A tryptophan on a short helix, flanked by leucine and glutamate, marks one side of the site studied here, on a KTSC domain-containing protein from Gracilibacillus. The binder is an antibody Fv. All structures and binding effects below are model predictions, not experimental findings.

Target: MMKTTTFNRQLWELNSFDSISYDKEKKLLCIYFFNGITLEFHSISEEIIFQFILETNKEGFIEERLKTTFPFHEVTCPSSVHLNM

Starting Fv: VH: DVQLQESGPSLVKPSQTLSLTCSVTGDSVTSGVWSWIRKFPGNRLEYMGFVGYGDKTKYNPSLKSRISITRDTSKNQYYLDLNSVTTEDTATYYCANLTTGYWGQGTLVTVSA VL: DIVLTQSPATLSVTPGNSVSLSCRASQSVEEFVHWYQQKSHESPRLLIKYAETLESGIPSRFSGSGSGTDFTLSINSVETEDFGMYFCQQVRNPHSTFGGGTKLEIK

Computed backbone of the complex, before any changes:
Amino acid sequence: MMKTTTFNRQLWELNSFDSISYDKEKKLLCIYFFNGITLEFHSISEEIIFQFILETNKEGFIEERLKTTFPFHEVTCPSSVHLNM
Amino acid sequence: DVQLQESGPSLVKPSQTLSLTCSVTGDSVTSGVWSWIRKFPGNRLEYMGFVGYGDKTKYNPSLKSRISITRDTSKNQYYLDLNSVTTEDTATYYCANLTTGYWGQGTLVTVSA
Amino acid sequence: DIVLTQSPATLSVTPGNSVSLSCRASQSVEEFVHWYQQKSHESPRLLIKYAETLESGIPSRFSGSGSGTDFTLSINSVETEDFGMYFCQQVRNPHSTFGGGTKLEIK
């Protein structure tokens, strides 16, 4: 089951995203960036999620820990298609 | 095994700066969330702040003008500086990694003239 | 600040009996609550992380539950080594806060 968490942008000083979804059974982490890109990370254990939730530099953690350690895919968000609505 | 150990003065005079060191073994201070917490007489715990990835810090708003948390990766240590102390800063000070749940043993600092 | 209110302040129990300790948050913290035990002259010991996940090495008689604003630490069949202080902590916000504690003592 996918759970979604939205972080307070101001408190966490976030510039590029504020929402994630995690599926414990699939070990799937989705990070929803404001530019419409979604990153899907695979093989993400609960322990990594616990670390991410506490991490103060979440954007740095994504770039230097998640992208370098775990397989991931960039997903084109349908919202770029929806801009014509 | 990960171990954290606080060191520094046990007695500090009012208006001075309280400086503590946390020495870490078994893990690197370059990653993770490295915190300072204090316990007042009467068993009240106060989260003081932390230093995290890329040297980003967050501080308790009540301490924001007086607190600095830094680290030295070459020594595998991180530090607390608390300026302009008063007797109300008398507490047991702990360093802790909240990601792993490891805490130091604590060091009592008394602020007294 | 998110205020955590722990109740009762003191809980007296005969070893072998079961107890529940309460932690209530002033606003929703989702599941982002940790529980600690602290015995006299010792450092806090992490028991439960993220409301219900038992930390490695902690006896299975400890369990956690709750979400949102109401959280419970349960101890089934209290043992003599369990007496001491218990604290909850919210980690929903970067400025974390602790509850005032519950003292578990022998009846």

Binder residues carry H: (heavy) or L: (light), numbered sequentially along each chain; target residues have no prefix. Each variant is built on and compared with the reference, the best design so far.

Problem: In CDR-L3, L:R92 hydrogen-bonds to the T6 backbone. What does R to W at position L:92 do?

Solution: The swap is predicted to weaken binding. The model cannot place the variant with confidence; perhaps the indole is too bulky here.

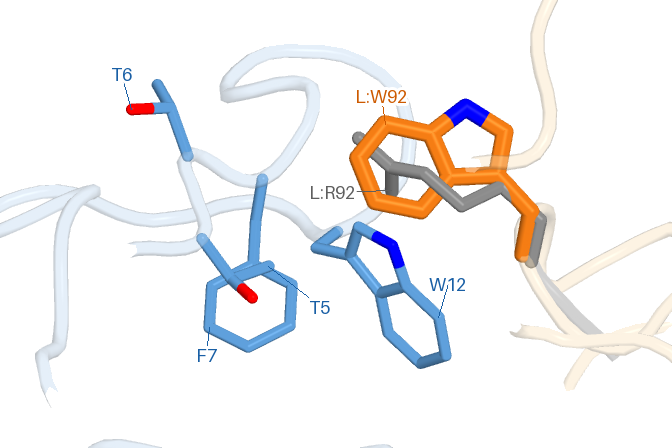
R to W at L:92 near T5, T6 and W12, with the old side chain gray, the new orange and the target blue. These views use one predicted model apiece and draw its polar contacts as dashes; the text goes by what most predictions agree on, which may be fewer bonds.

Problem: H:G52 grazes E55 and T56, H:Y53 touches E55, G60 and E64, and L:Y50 contacts F50 and I53. What follows from G to L at position H:52, Y to H at H:53 and Y to L at L:50?

Solution: The calculation strongly disfavors the trio. No reliable pose emerges, and no swap can be singled out.

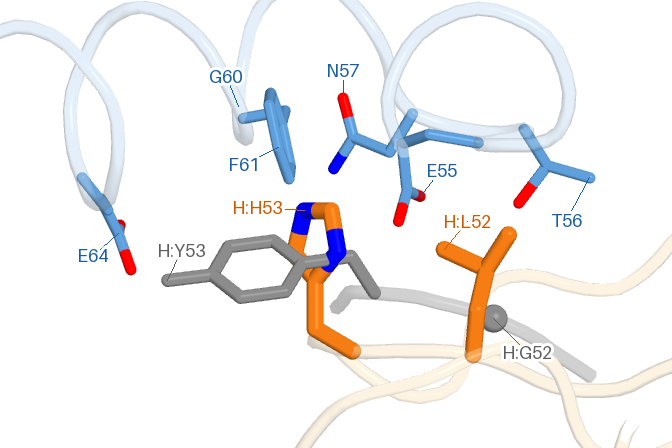
G to L at H:52 and Y to H at H:53, overlaid on the earlier pose near E55, T56 and E64.

Problem: L:T53 in CDR-L2 only brushes F50. How does T to I at position L:53 fare?

Solution: It is predicted to be neutral and is not kept. Isoleucine merely skims E46 and F50, suggesting a peripheral position.

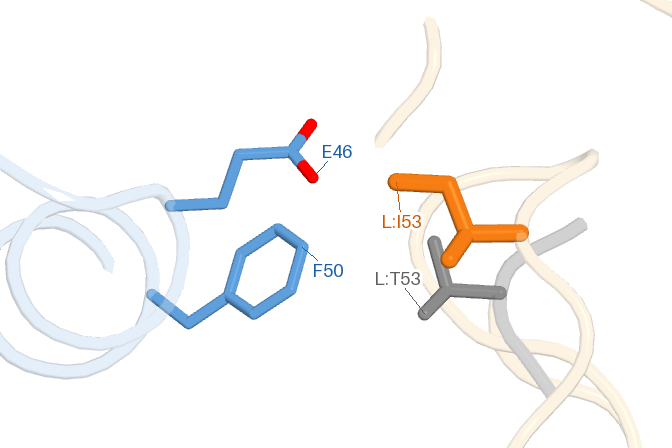
T to I at L:53, with E46 and F50.

Problem: What if R to F at position L:92 replaces the arginine bonded to T6?

Solution: This is predicted to boost binding, and the variant becomes the reference. The T6 bond goes, the backbone of L:F92 hydrogen-bonds to W12, and H:K58 gains packing against W12. The smaller ring may let the loop settle where tryptophan does not.

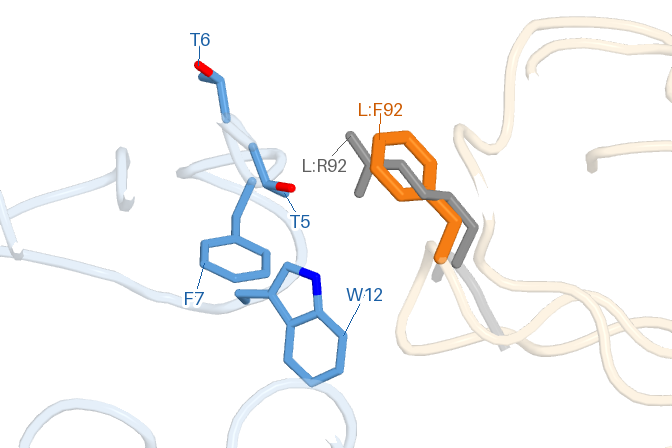
R to F at L:92, with T5, T6 and W12.

Problem: H:S31 and L:S96 make no lasting contact, while L:Y50 lies against F50 and I53. Consider S to K at position H:31, Y to R at L:50 and S to H at L:96. What happens?

Solution: The set is predicted to be beneficial, and all three swaps carry forward. L:R50 forms a salt bridge with E46, L:H96 grazes L54, H:K31 stays free, and L:H34 now meets F50. Charge pairing may help, but no swap is isolated.

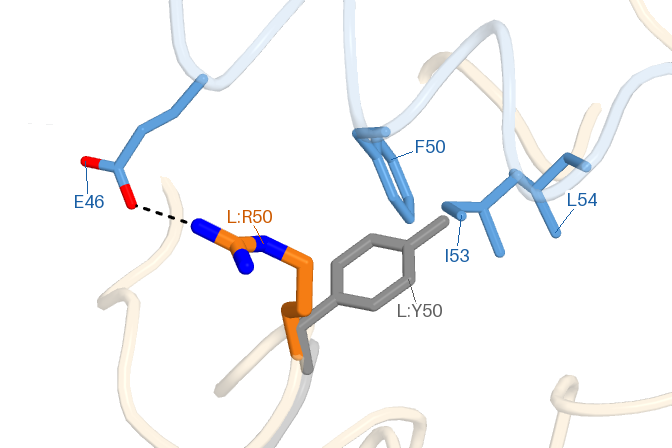
Y to R at L:50, with E46, F50 and I53.

Problem: L:P94 in CDR-L3 rests on L11 and W12. What comes of P to I at position L:94?

Solution: Binding is predicted to weaken greatly, and the pose becomes uncertain. Isoleucine is also nonpolar, so proline's ring shape or backbone rigidity probably matters.

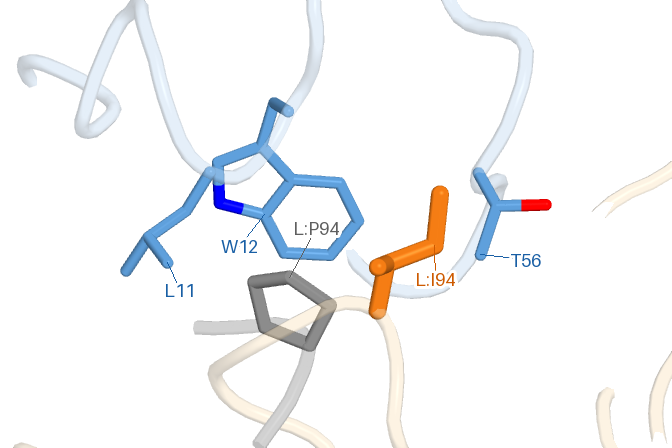
P to I at L:94, with L11 and W12.

Problem: In CDR-H2, H:Y53 lies against N57, G60 and E64, and its backbone bonds to E55 and N57. What about Y to N at position H:53?

Solution: The swap is predicted to be harmless, and tyrosine stays. The backbone bonds survive, and a hydrogen bond to E64 may offset the lost packing.

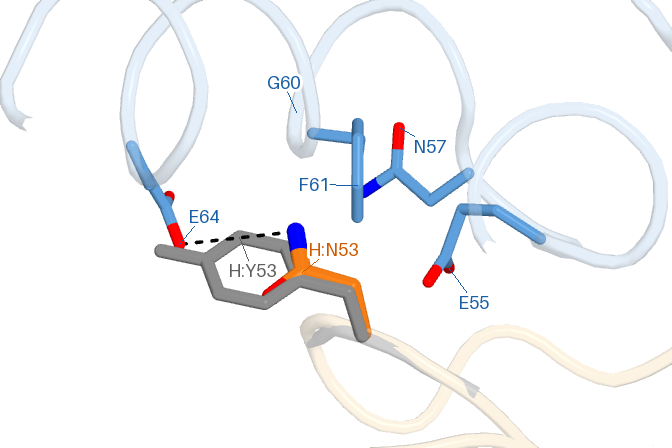
Y to N at H:53, with E55, N57 and E64.

Problem: The H:G52 backbone bonds to T56, L:E52 pairs with K24, and L:P94 contacts L11 and W12. How do G to S at position H:52, E to D at L:52 and P to V at L:94 fare?

Solution: Together they are predicted to be highly deleterious, leaving no dependable pose. Losing proline is a plausible cause, though the other swaps may contribute.

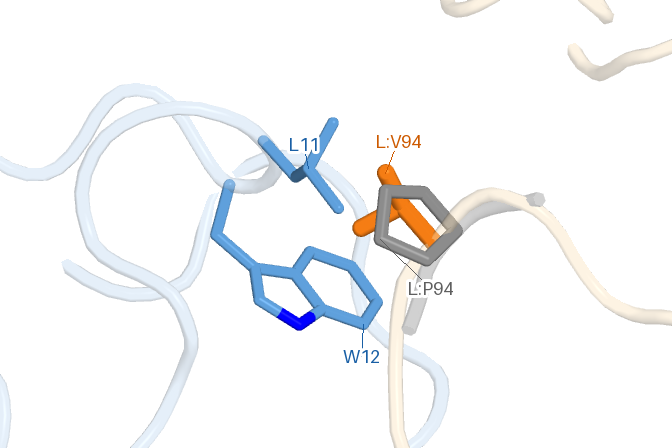
P to V at L:94, overlaid on the earlier pose near L11 and W12.

Problem: L:F32 in CDR-L1 touches T5 and I53. What does F to Q at position L:32 bring?

Solution: Predicted binding hardly moves, so the reference stands. Glutamine retains the I53 contact, while L:R50 trades its E46 salt bridge for packing on F50. A ring seems optional here.

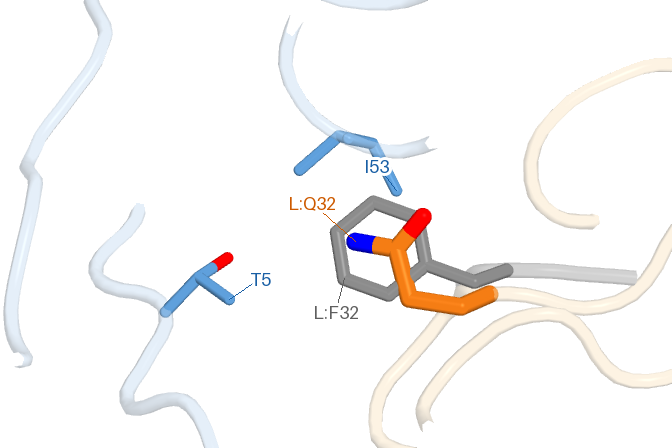
F to Q at L:32, with T5 and I53.

Problem: H:Y53 contacts E55, N57, G60 and E64, framework L:K49 meets E47 and F50, and L:V91 touches L54. What results from Y to R at position H:53, K to R at L:49 and V to H at L:91?

Solution: The combination is predicted to diminish binding. H:R53 forms salt bridges with E55 and E64, and the light-chain positions keep their partners, but H:G52 and H:K56 lose their backbone bonds to T56. That loss, or a polar histidine beside L54, may outweigh the new charge pairs.

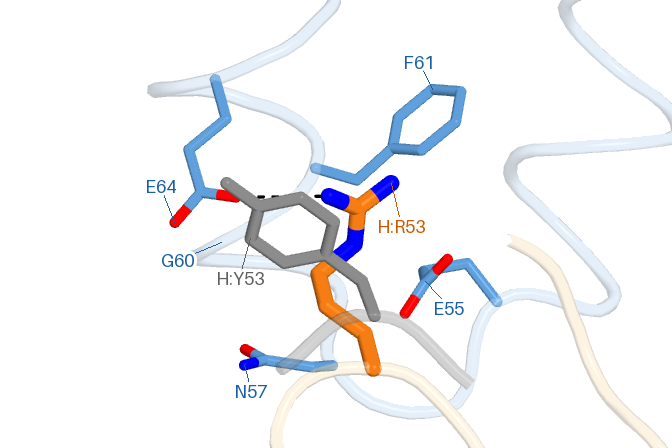
Y to R at H:53, with E55, N57 and E64.

Problem: H:V51 makes only glancing contact with T56. How does V to Q at position H:51 compare?

Solution: The calculation is indifferent, and valine remains. Glutamine scarcely reaches T56 either.

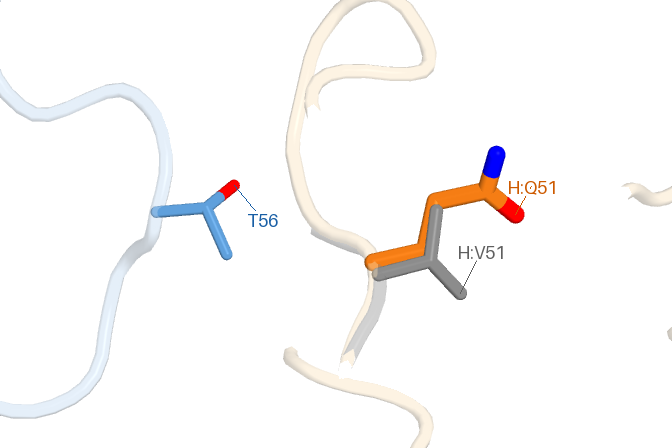
V to Q at H:51, with T56.

Problem: L:V91 in CDR-L3 sits against L54. What is the effect of V to L at position L:91?

Solution: It is predicted to strengthen binding greatly, giving a new reference. Leucine still contacts L54, and its longer nonpolar side chain may fit more snugly. The surroundings shift too: L:E30 and L:E31 gain salt bridges with K3, L:F32 moves from T5 to F50, and contacts of H:T99 with Q51 and L:K49 with F50 disappear.

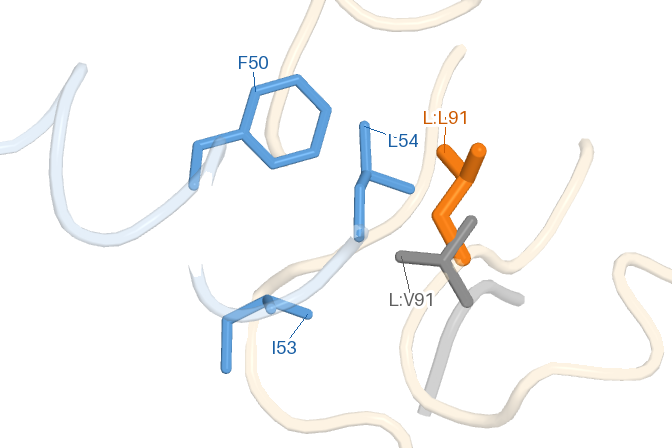
V to L at L:91, with F50, I53 and L54.

Problem: H:Y53 meets E55, N57, G60 and E64, L:E52 now has no stable partner, and L:N93 touches L11. What do Y to N at position H:53, E to D at L:52 and N to D at L:93 yield?

Solution: The trio is predicted to be neutral and is set aside. H:N53 hydrogen-bonds to E55, L:D52 stays free, and L:D93 only brushes L11 and W12. These positions appear tolerant, unless opposing effects cancel.

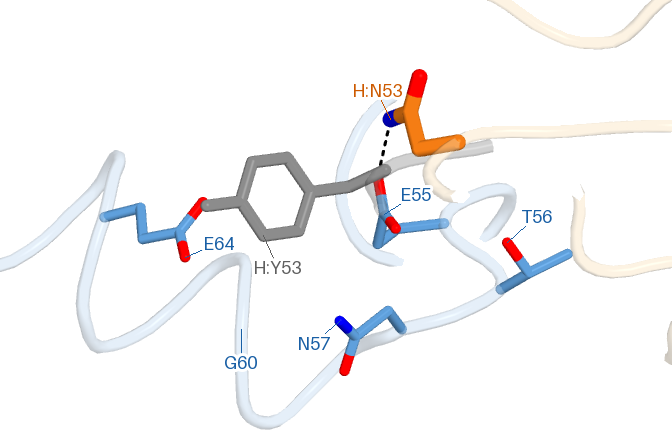
Y to N at H:53, with E55, N57 and E64.

Problem: With L:L91 in place, L:P94 still rests on L11 and W12. How does P to I at position L:94 fare now?

Solution: The calculation disfavors it, though less sharply than before. Isoleucine reaches both partners, so contacts do not explain the loss; loop rigidity might.

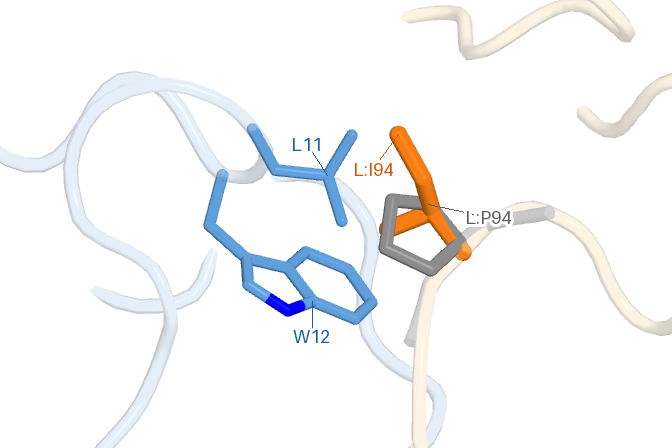
P to I at L:94, with L11 and W12.

Problem: H:V33 in CDR-H1 lies against L54 and E55. What does V to Y at position H:33 do?

Solution: The predicted effect is neutral, and the reference is unchanged. Tyrosine adds packing on Q51 and hydrogen bonds to E55 and R65, but CDR-H2 loses backbone bonds to E55 and T56. Gains and losses may balance.

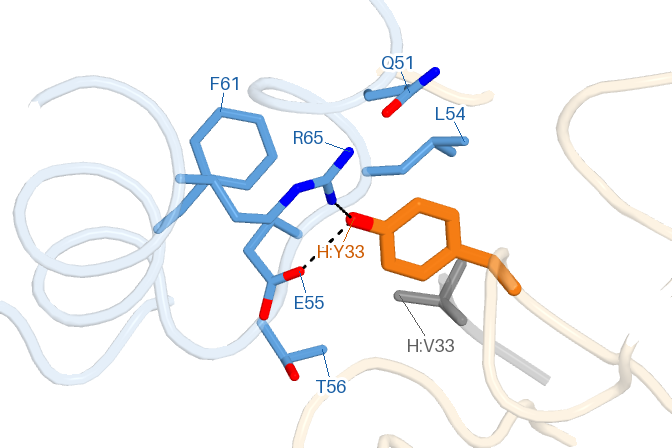
V to Y at H:33, with Q51, L54, E55 and R65.

Problem: H:G52 bonds to T56, L:R50 meets E47 and F50, and L:F92 now touches T5. What follows from G to T at position H:52, R to E at L:50 and F to V at L:92?

Solution: The variant is predicted to be very harmful to binding. H:T52 bonds to E55 instead of T56, L:E50 loses the salt bridge and sits near the like-charged E46, and L:V92 only grazes W12. Any of these could contribute.

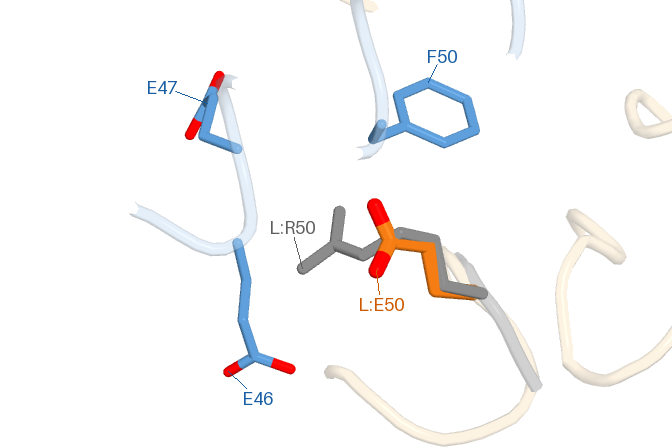
R to E at L:50, with E46, E47 and F50.

The best design is the reference reached with leucine at L:91, which also carries H:K31, L:R50, L:F92 and L:H96. Its modelled interface is confident, and the calculation strongly favors it over the start.

Final Fv: VH: DVQLQESGPSLVKPSQTLSLTCSVTGDSVTKGVWSWIRKFPGNRLEYMGFVGYGDKTKYNPSLKSRISITRDTSKNQYYLDLNSVTTEDTATYYCANLTTGYWGQGTLVTVSA VL: DIVLTQSPATLSVTPGNSVSLSCRASQSVEEFVHWYQQKSHESPRLLIKRAETLESGIPSRFSGSGSGTDFTLSINSVETEDFGMYFCQQLFNPHHTFGGGTKLEIK

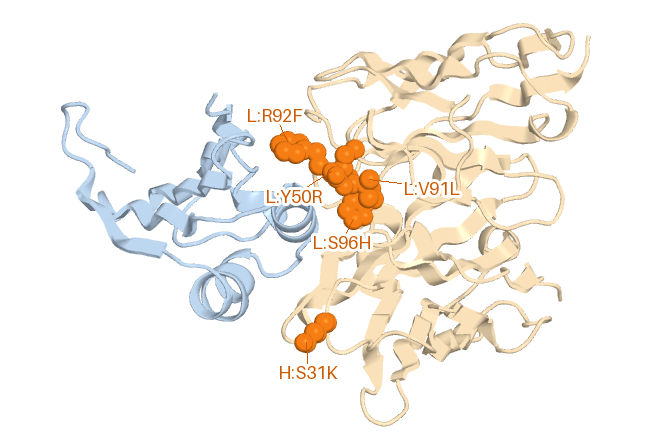
The final complex, with the target pale blue, the binder pale orange and side chains that differ from the start as orange spheres.

The predictions favor a well-fitted nonpolar CDR-L3: leucine at L:91 against L54, phenylalanine at L:92 beside T5, and proline at L:94 on L11 and W12. Around it, the favored design matches charges, with L:K49 and L:R50 facing E47, H:K56 and H:K58 facing E13, and L:E30 and L:E31 facing K3, although these pairs are not tested in isolation. CDR-H2 grips E55 and T56 through its backbone, and H:53 accepts tyrosine or asparagine.

The calculations argue against tryptophan at L:92 and against replacing L:P94. With less certainty, because these swaps come only in combinations, they also discourage any side chain at H:52 and an acid at L:50. Added contacts, as with tyrosine at H:33, need not improve predicted binding when existing backbone bonds are lost.